Student: The target is a DUF4286 family protein from Sphingobacterium: MYLYNISIIVDDENHQQLINWVKTTWLSKVENEVNFLKMLDTPHEGWTYCVQIITDNKQAIHSFQKDHVSLLQEHIALNYLEKAFIFDSIMEYIVGSSESN

The starting binder is a nanobody: EVQLVESGGGLVQPGGSLRLSCAASGFRFYYAHMGWFRQAPGQEREFVALIAPIGGSTDYSDSARGRFTISRDNAKNTVYLQMNSLKPEDTGVYFCAAIFGVSSNSPVEKEYWGQGTQVTVSS

Backbone model:
Amino acid sequence: MYLYNISIIVDDENHQQLINWVKTTWLSKVENEVNFLKMLDTPHEGWTYCVQIITDNKQAIHSFQKDHVSLLQEHIALNYLEKAFIFDSIMEYIVGSSESN
Amino acid sequence: EVQLVESGGGLVQPGGSLRLSCAASGFRFYYAHMGWFRQAPGQEREFVALIAPIGGSTDYSDSARGRFTISRDNAKNTVYLQMNSLKPEDTGVYFCAAIFGVSSNSPVEKEYWGQGTQVTVSS
């Protein structure tokens, strides 16, 4: 089982605008079930938000990157260059770490 | 206005050490990849080291790996290059760069350059 995390870091002046687009335009086209979270108590300036996908299929992550993350990257490049940055990670669940049930 | 001001260059003997600094202003330092590049006379500018925004992951050229360390101080808007075990082939002008892309692996969208600082490694 895999977790794919995308962190979206954005400055104070632009965070509401970018996150509204993420919610209303970008995520509305995503078929995958996603977690959408705000990171709290960060040591860095600006705002950090996370979009996460959990899947048994690592190829689904690569498809998501090709079909959806590319559009997020393009939108940030065109509208938020120097104002936002994304970072992603593919993680694998360690056996027994979350199996209470 | 973007400014990148390098310092700490000079003349050093082979095997010696130098620490370069680059003071940055006029952009969001925290969101930039910061890098060091160098150029010897008659050569093209070559990559030396890069440090990512946020988490500060680093990348080095083969010639720099193991000898040079890039670091950043986000509170001071400053990037450093600690150069150890210097060799004559390290001689050149060292340029600080601020590089903006959307993510660590995306194409470079914009770049800013300093004026450079001379490093000379000679007996």

Where do they meet?

Tutor: With each chain numbered sequentially, the binder's CDR1 and CDR2 loops face the target around Ile9, Asp11, His44 and Phe85. CDR3 reaches the target's helix at Gln73 to Ala77, its loop at Leu81 and Glu82, and its strand at Ile86. All structures and binding effects here are computed, not measured.

Student: Binder Tyr31 touches target Ile9, Val10, Asp11 and Lys83, hydrogen bonding to the Val10 and Asp11 backbone. Does Tyr31Phe favour binding or disfavour it?

Tutor: Favours it, by prediction. Phe31 loses those hydrogen bonds but adds packing against target Glu82, Ala84 and Phe85, so the ring probably sits better without its hydroxyl. This mutant becomes the parent, the best design so far, on which further substitutions are made.

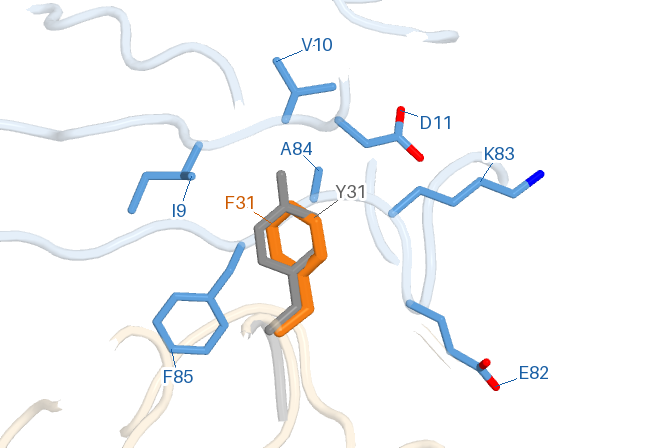
Tyr31Phe near target Ile9, Asp11 and Phe85, with the old side chain gray, the new one orange and target residues blue. The close-ups each come from a single predicted structure, whose polar contacts are dashed; the text counts only contacts that most of the models share.

Student: Ile54, in CDR2, rests against target Ile9. Is Ile54Thr better, worse or the same?

Tutor: Worse, as modelled. Its placement is uncertain, but a polar hydroxyl may suit that hydrophobic neighbour poorly.

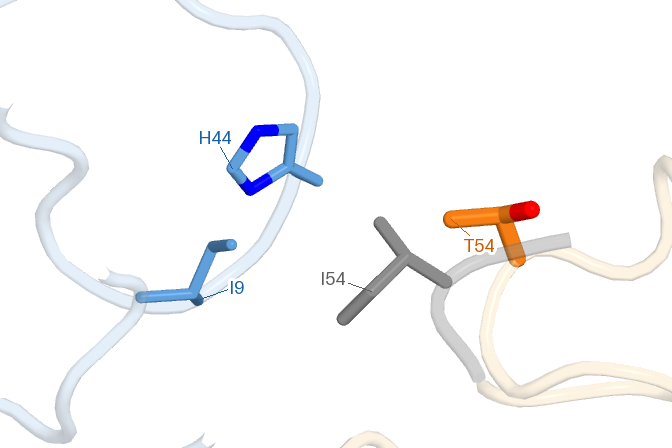
Ile54Thr beside target Ile9 and His44.

Student: Binder Pro53 touches target Phe85. Binder Val102 meets target Gln73, Ile76, Ala77 and Ile86, pairing backbones with Ile86. Does the Pro53Asp, Val102Leu mutant retain less affinity?

Tutor: Yes, far less is predicted, and no reliable pose emerges. A charge beside an aromatic ring or crowding at the helix could be responsible, but the effects cannot be separated.

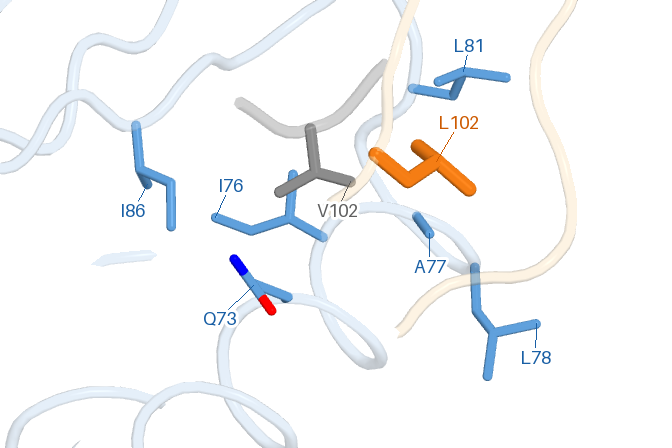
Val102Leu overlaid on the parent's pose, near target Gln73, Ile76, Ala77 and Ile86.

Student: Binder Phe31 lies against target Ile9 to Asp11 and Glu82 to Phe85. Would Phe31Lys disrupt binding?

Tutor: Yes, severely, in the prediction. The geometry is unresolved, but a flexible, charged chain probably cannot replace the ring's broad packing.

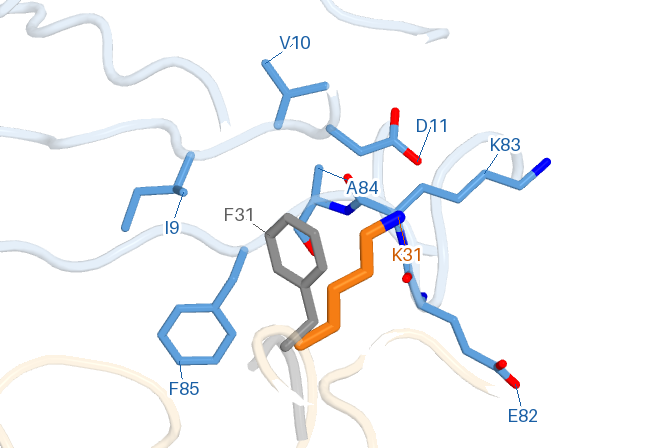
Phe31Lys overlaid on the parent's pose, among target Ile9, Asp11, Lys83 and Phe85.

Student: Binder Arg28 forms salt bridges with target Asp11 and Glu13, while binder Ile54 touches target Ile9. Is complex formation favoured or disfavoured by Arg28Pro with Ile54Phe?

Tutor: Strongly disfavoured, as computed, with no dependable structure. Proline cannot make those bridges and phenylalanine may be too bulky, though either substitution could dominate.

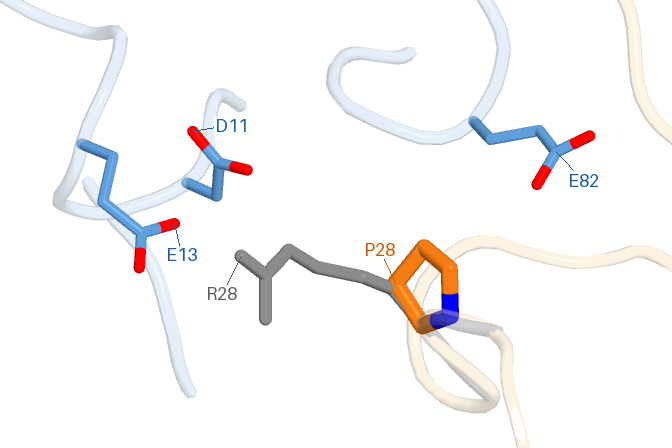
Arg28Pro overlaid on the parent's pose, near target Asp11, Glu13 and Glu82.

Student: Val102, in CDR3, sits between the target's helix and Ile86. Were the binder to carry Val102Ile, how would it fare?

Tutor: Likely worse than the parent. Ile102 keeps the helix contacts and backbone hydrogen bond but stops packing against target Ile86, suggesting a space sized for valine.

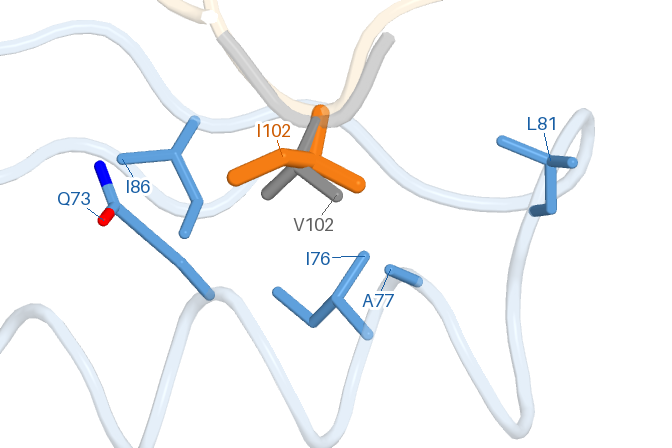
Val102Ile among target Gln73, Ile76, Ala77 and Ile86.

Student: Binder Ser106 has no stable contact, and binder Glu109 leans on target Ala77 and Leu81. Does Ser106Arg with Glu109Asp favour binding?

Tutor: The pair is predicted to disfavour it. Shorter aspartate might not reach as far, but the pose is uncertain and the arginine could also matter.

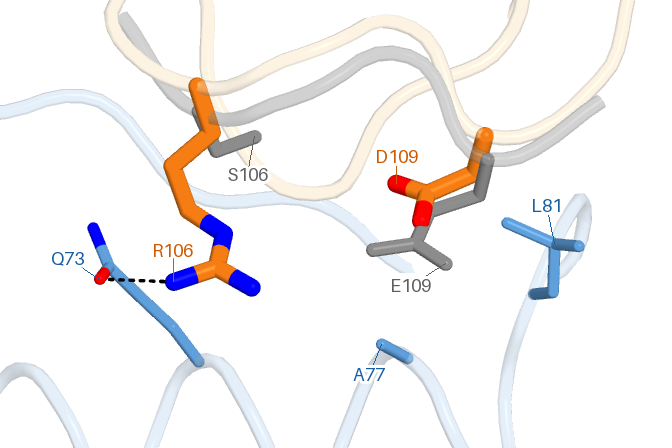
Ser106Arg and Glu109Asp with target Gln73, Ala77 and Leu81.

Student: Phe100, in CDR3, covers target Leu81 and Glu82. Is Phe100Lys better, worse or the same?

Tutor: Far worse, by prediction, with no settled pose. Although the nearby glutamate could attract lysine, nonpolar packing seems to matter more.

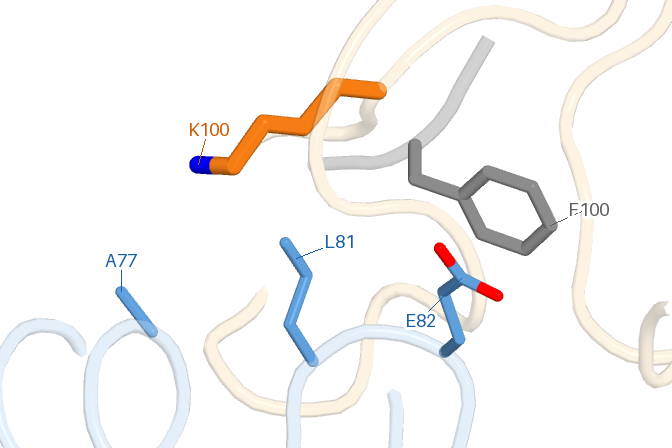
Phe100Lys overlaid on the parent's pose, near target Ala77, Leu81 and Glu82.

Student: Binder Gly101 only grazes target Leu81 and Phe85. Does Gly101Arg retain less affinity?

Tutor: No, it is predicted to hold more, and Arg101 joins the parent. It brushes the same residues just as lightly, so contacts do not explain the gain.

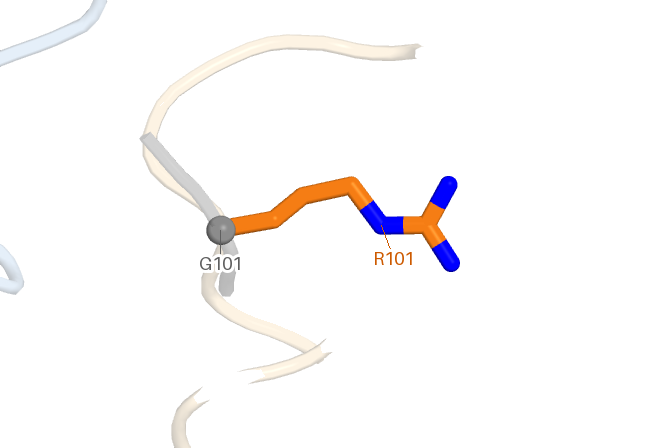
Gly101Arg, with no target residue close enough to draw.

Student: Binder Phe100 still meets target Leu81 and Glu82. Would Phe100His disrupt binding?

Tutor: Yes, a large loss is expected. No trustworthy pose emerges, but a smaller, more polar ring apparently cannot stand in for phenylalanine.

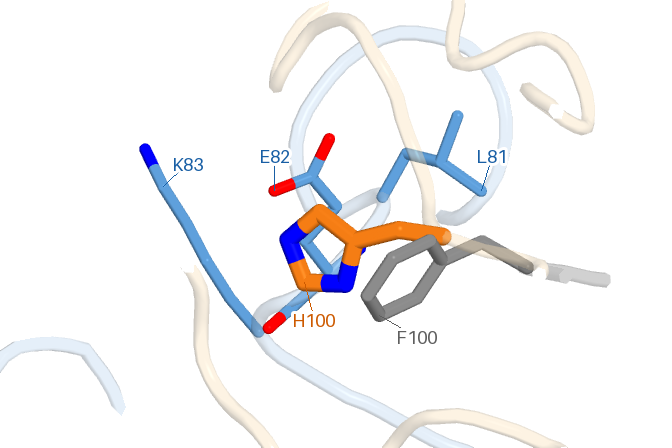
Phe100His overlaid on the parent's pose, near target Leu81, Glu82 and Lys83.

Student: Binder Ile54 now touches target Ile9, His44 and Phe85. Is complex formation favoured or disfavoured by Ile54Val?

Tutor: Neither, it seems from the model, so the parent keeps isoleucine. Val54 touches only target Ile9. Since similarly shaped threonine does worse, nonpolar character probably counts for more than the extra carbon.

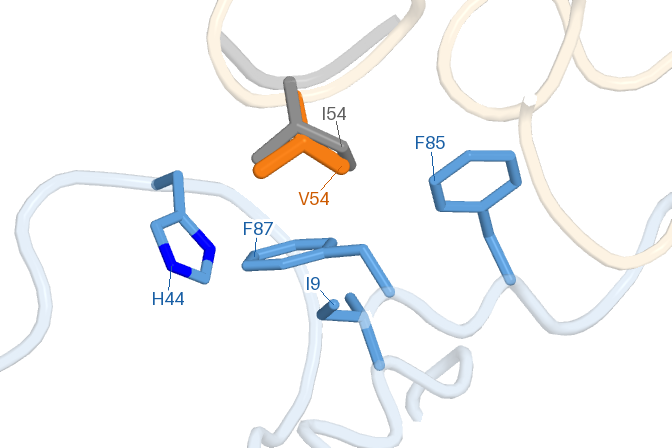
Ile54Val near target Ile9, His44, Phe85 and Phe87.

Student: Binder Tyr30 hydrogen bonds to target His44 and touches Glu45, while binder Ser103 contacts target Ile86. How would Tyr30Gln with Ser103Arg fare?

Tutor: Likely better, and both enter the parent. Gln30 lies against target His44 and Glu45, hydrogen bonding to the latter's backbone. Arg103 touches target Ile86, hydrogen bonds to Gln73 and forms a salt bridge with Asp88. Elsewhere, binder Arg28 gains packing on target Asp11, while binder His33, Ile54 and Phe100 lose target Phe85, Ile9 and Leu81, respectively. The new polar contacts may outweigh those losses, but neither substitution can take sole credit.

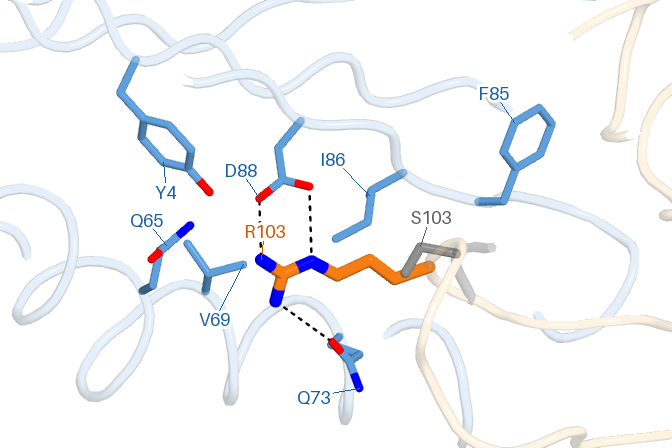
Ser103Arg near target Gln73, Ile86 and Asp88.

Student: Binder Lys110 scarcely reaches target Leu81 and Glu82. Does Lys110Phe favour binding or disfavour it?

Tutor: Disfavours it greatly, as computed, leaving the pose undetermined. Such faint contacts do not explain the loss; loop shape or charge might.

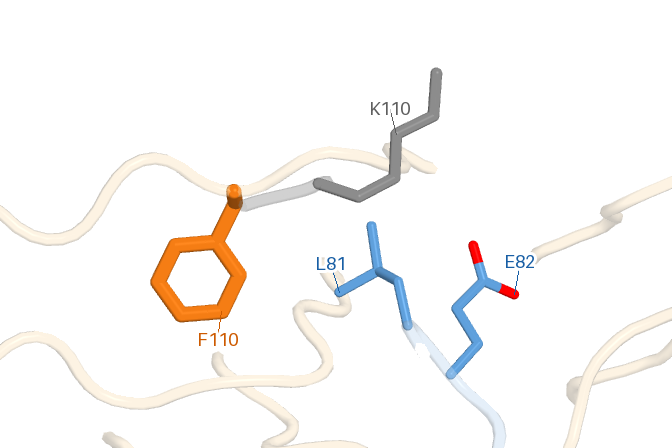
Lys110Phe overlaid on the parent's pose, beside target Leu81 and Glu82.

Student: Binder Arg28 pairs with target Asp11, and binder Arg103 with target Asp88. Is Arg28Asp with Arg103Thr better, worse or the same?

Tutor: Worse, by prediction. Asp28 puts a like charge near target Asp11, and Thr103 touches target Ile86 and bonds to its backbone but leaves Gln73 and Asp88. Packing also shifts elsewhere. Losing the salt bridges plausibly hurts, though this mutant cannot apportion the cost.

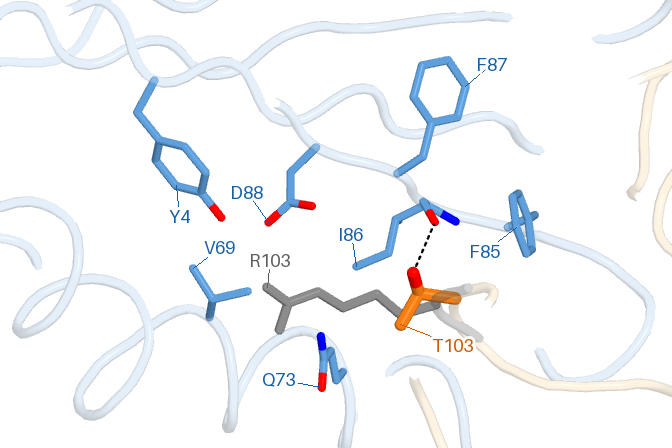
Arg103Thr near target Gln73, Phe85, Ile86 and Asp88.

Student: Binder Phe100 now rests on target Glu82 alone. Does Phe100Tyr retain less affinity?

Tutor: Yes, it is expected to. Tyr100 keeps that contact, and binder Arg103 gains one with target Val69, so contacts offer no clear cause. Together with lysine and histidine, it suggests that position 100 tolerates polarity poorly.

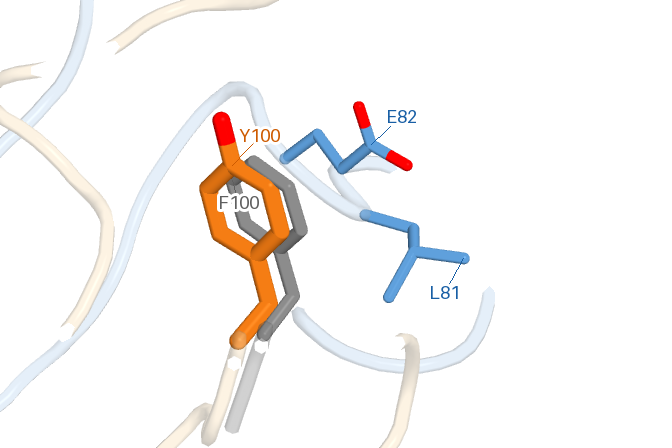
Phe100Tyr beside target Leu81 and Glu82.

Student: Binder Arg103 engages target Gln73, Ile86 and Asp88. Would Arg103Trp disrupt binding?

Tutor: Yes, the modelled loss is large. Trp103 still lies against target Gln73 and Ile86, and binder Phe31, Phe100 and Val102 gain packing, but the hydrogen bond and salt bridge vanish. Bulk apparently cannot replace them.

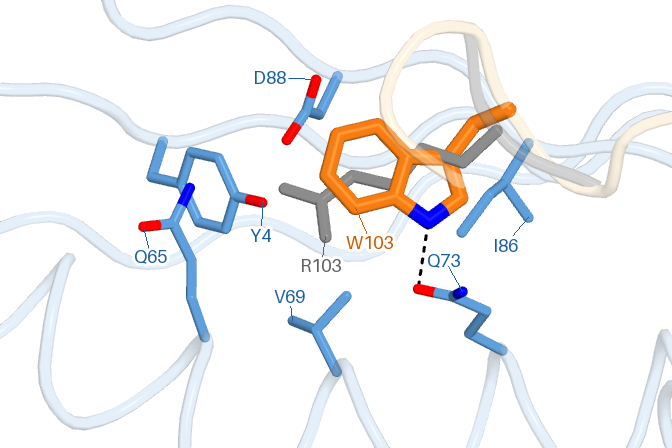
Arg103Trp near target Val69, Gln73, Ile86 and Asp88.

Student: Starting from those same arginine contacts, is complex formation favoured or disfavoured by Arg103Thr alone?

Tutor: Disfavoured, in the prediction. Thr103 touches target Ile86 and bonds to its backbone, and binder Val102 gains packing there too. That seems insufficient to replace the links to target Gln73 and Asp88, even with binder Arg28 intact.

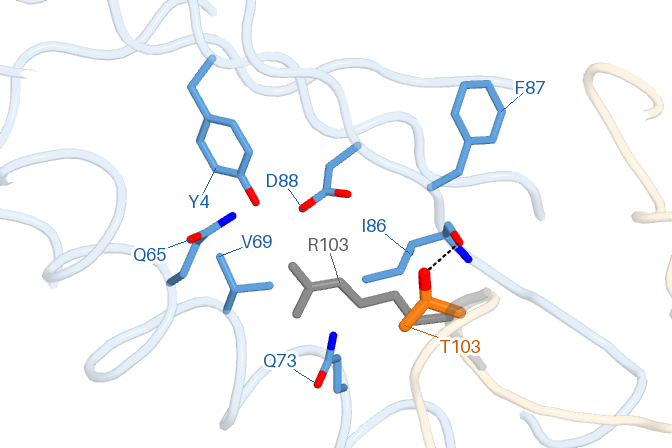
Arg103Thr near target Gln65, Gln73, Ile86 and Asp88.

Student: Binder Ile54 now lies against target His44 and Phe85. How would Ile54Ser fare?

Tutor: Likely worse than the parent. Ser54 makes no lasting contact, probably because it is too small and polar for this patch.

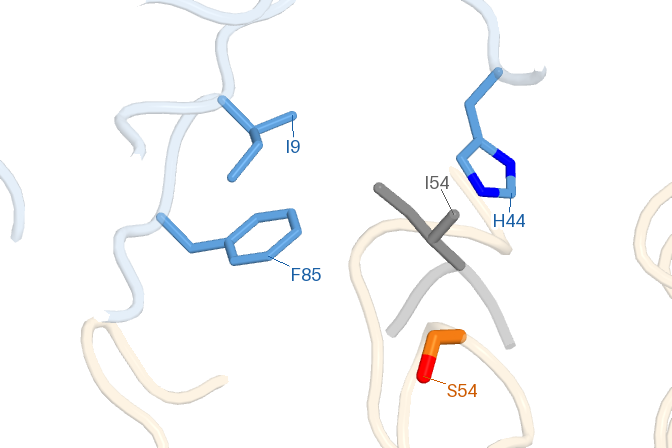
Ile54Ser near target Ile9, His44 and Phe85.

Student: Which design is best overall?

Tutor: The one carrying Tyr30Gln, Tyr31Phe, Gly101Arg and Ser103Arg: EVQLVESGGGLVQPGGSLRLSCAASGFRFQFAHMGWFRQAPGQEREFVALIAPIGGSTDYSDSARGRFTISRDNAKNTVYLQMNSLKPEDTGVYFCAAIFRVRSNSPVEKEYWGQGTQVTVSS

It is predicted to bind far better than the start, and its interface is modelled with confidence.

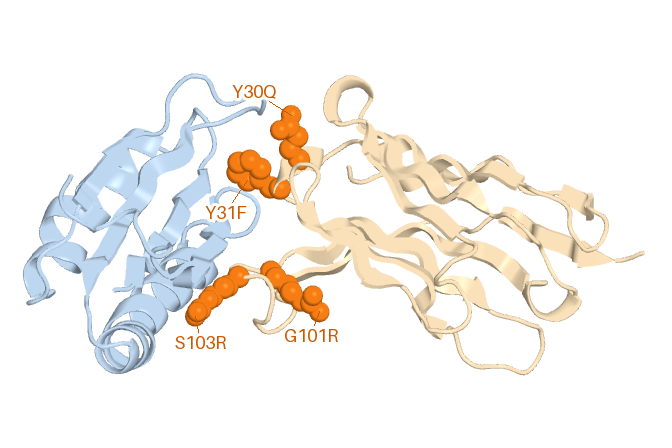
The whole final complex, with the target pale blue, the binder pale orange and side chains that differ from the start as orange spheres.

Student: So what does this target want from a binder?

Tutor: The predictions favour closely fitted nonpolar side chains. That means Phe31 against target Ile9 and Phe85, isoleucine or valine at binder position 54, and Phe100 against target Glu82. Binder Val102 fits beside the helix while pairing backbones with target Ile86.

They also favour positive charge facing the target's aspartates, most clearly binder Arg103 at target Asp88. Binder Arg28 at target Asp11 fits that picture, though it is only ever changed alongside another residue, as are positions 30, 53 and 109. Binder Arg101 and Lys110 are preferred despite minimal contact.

The predictions argue against polar replacements at binder positions 31, 54 and 100, extra bulk at 102, phenylalanine at 110, and trading the salt bridge at 103 for more packing.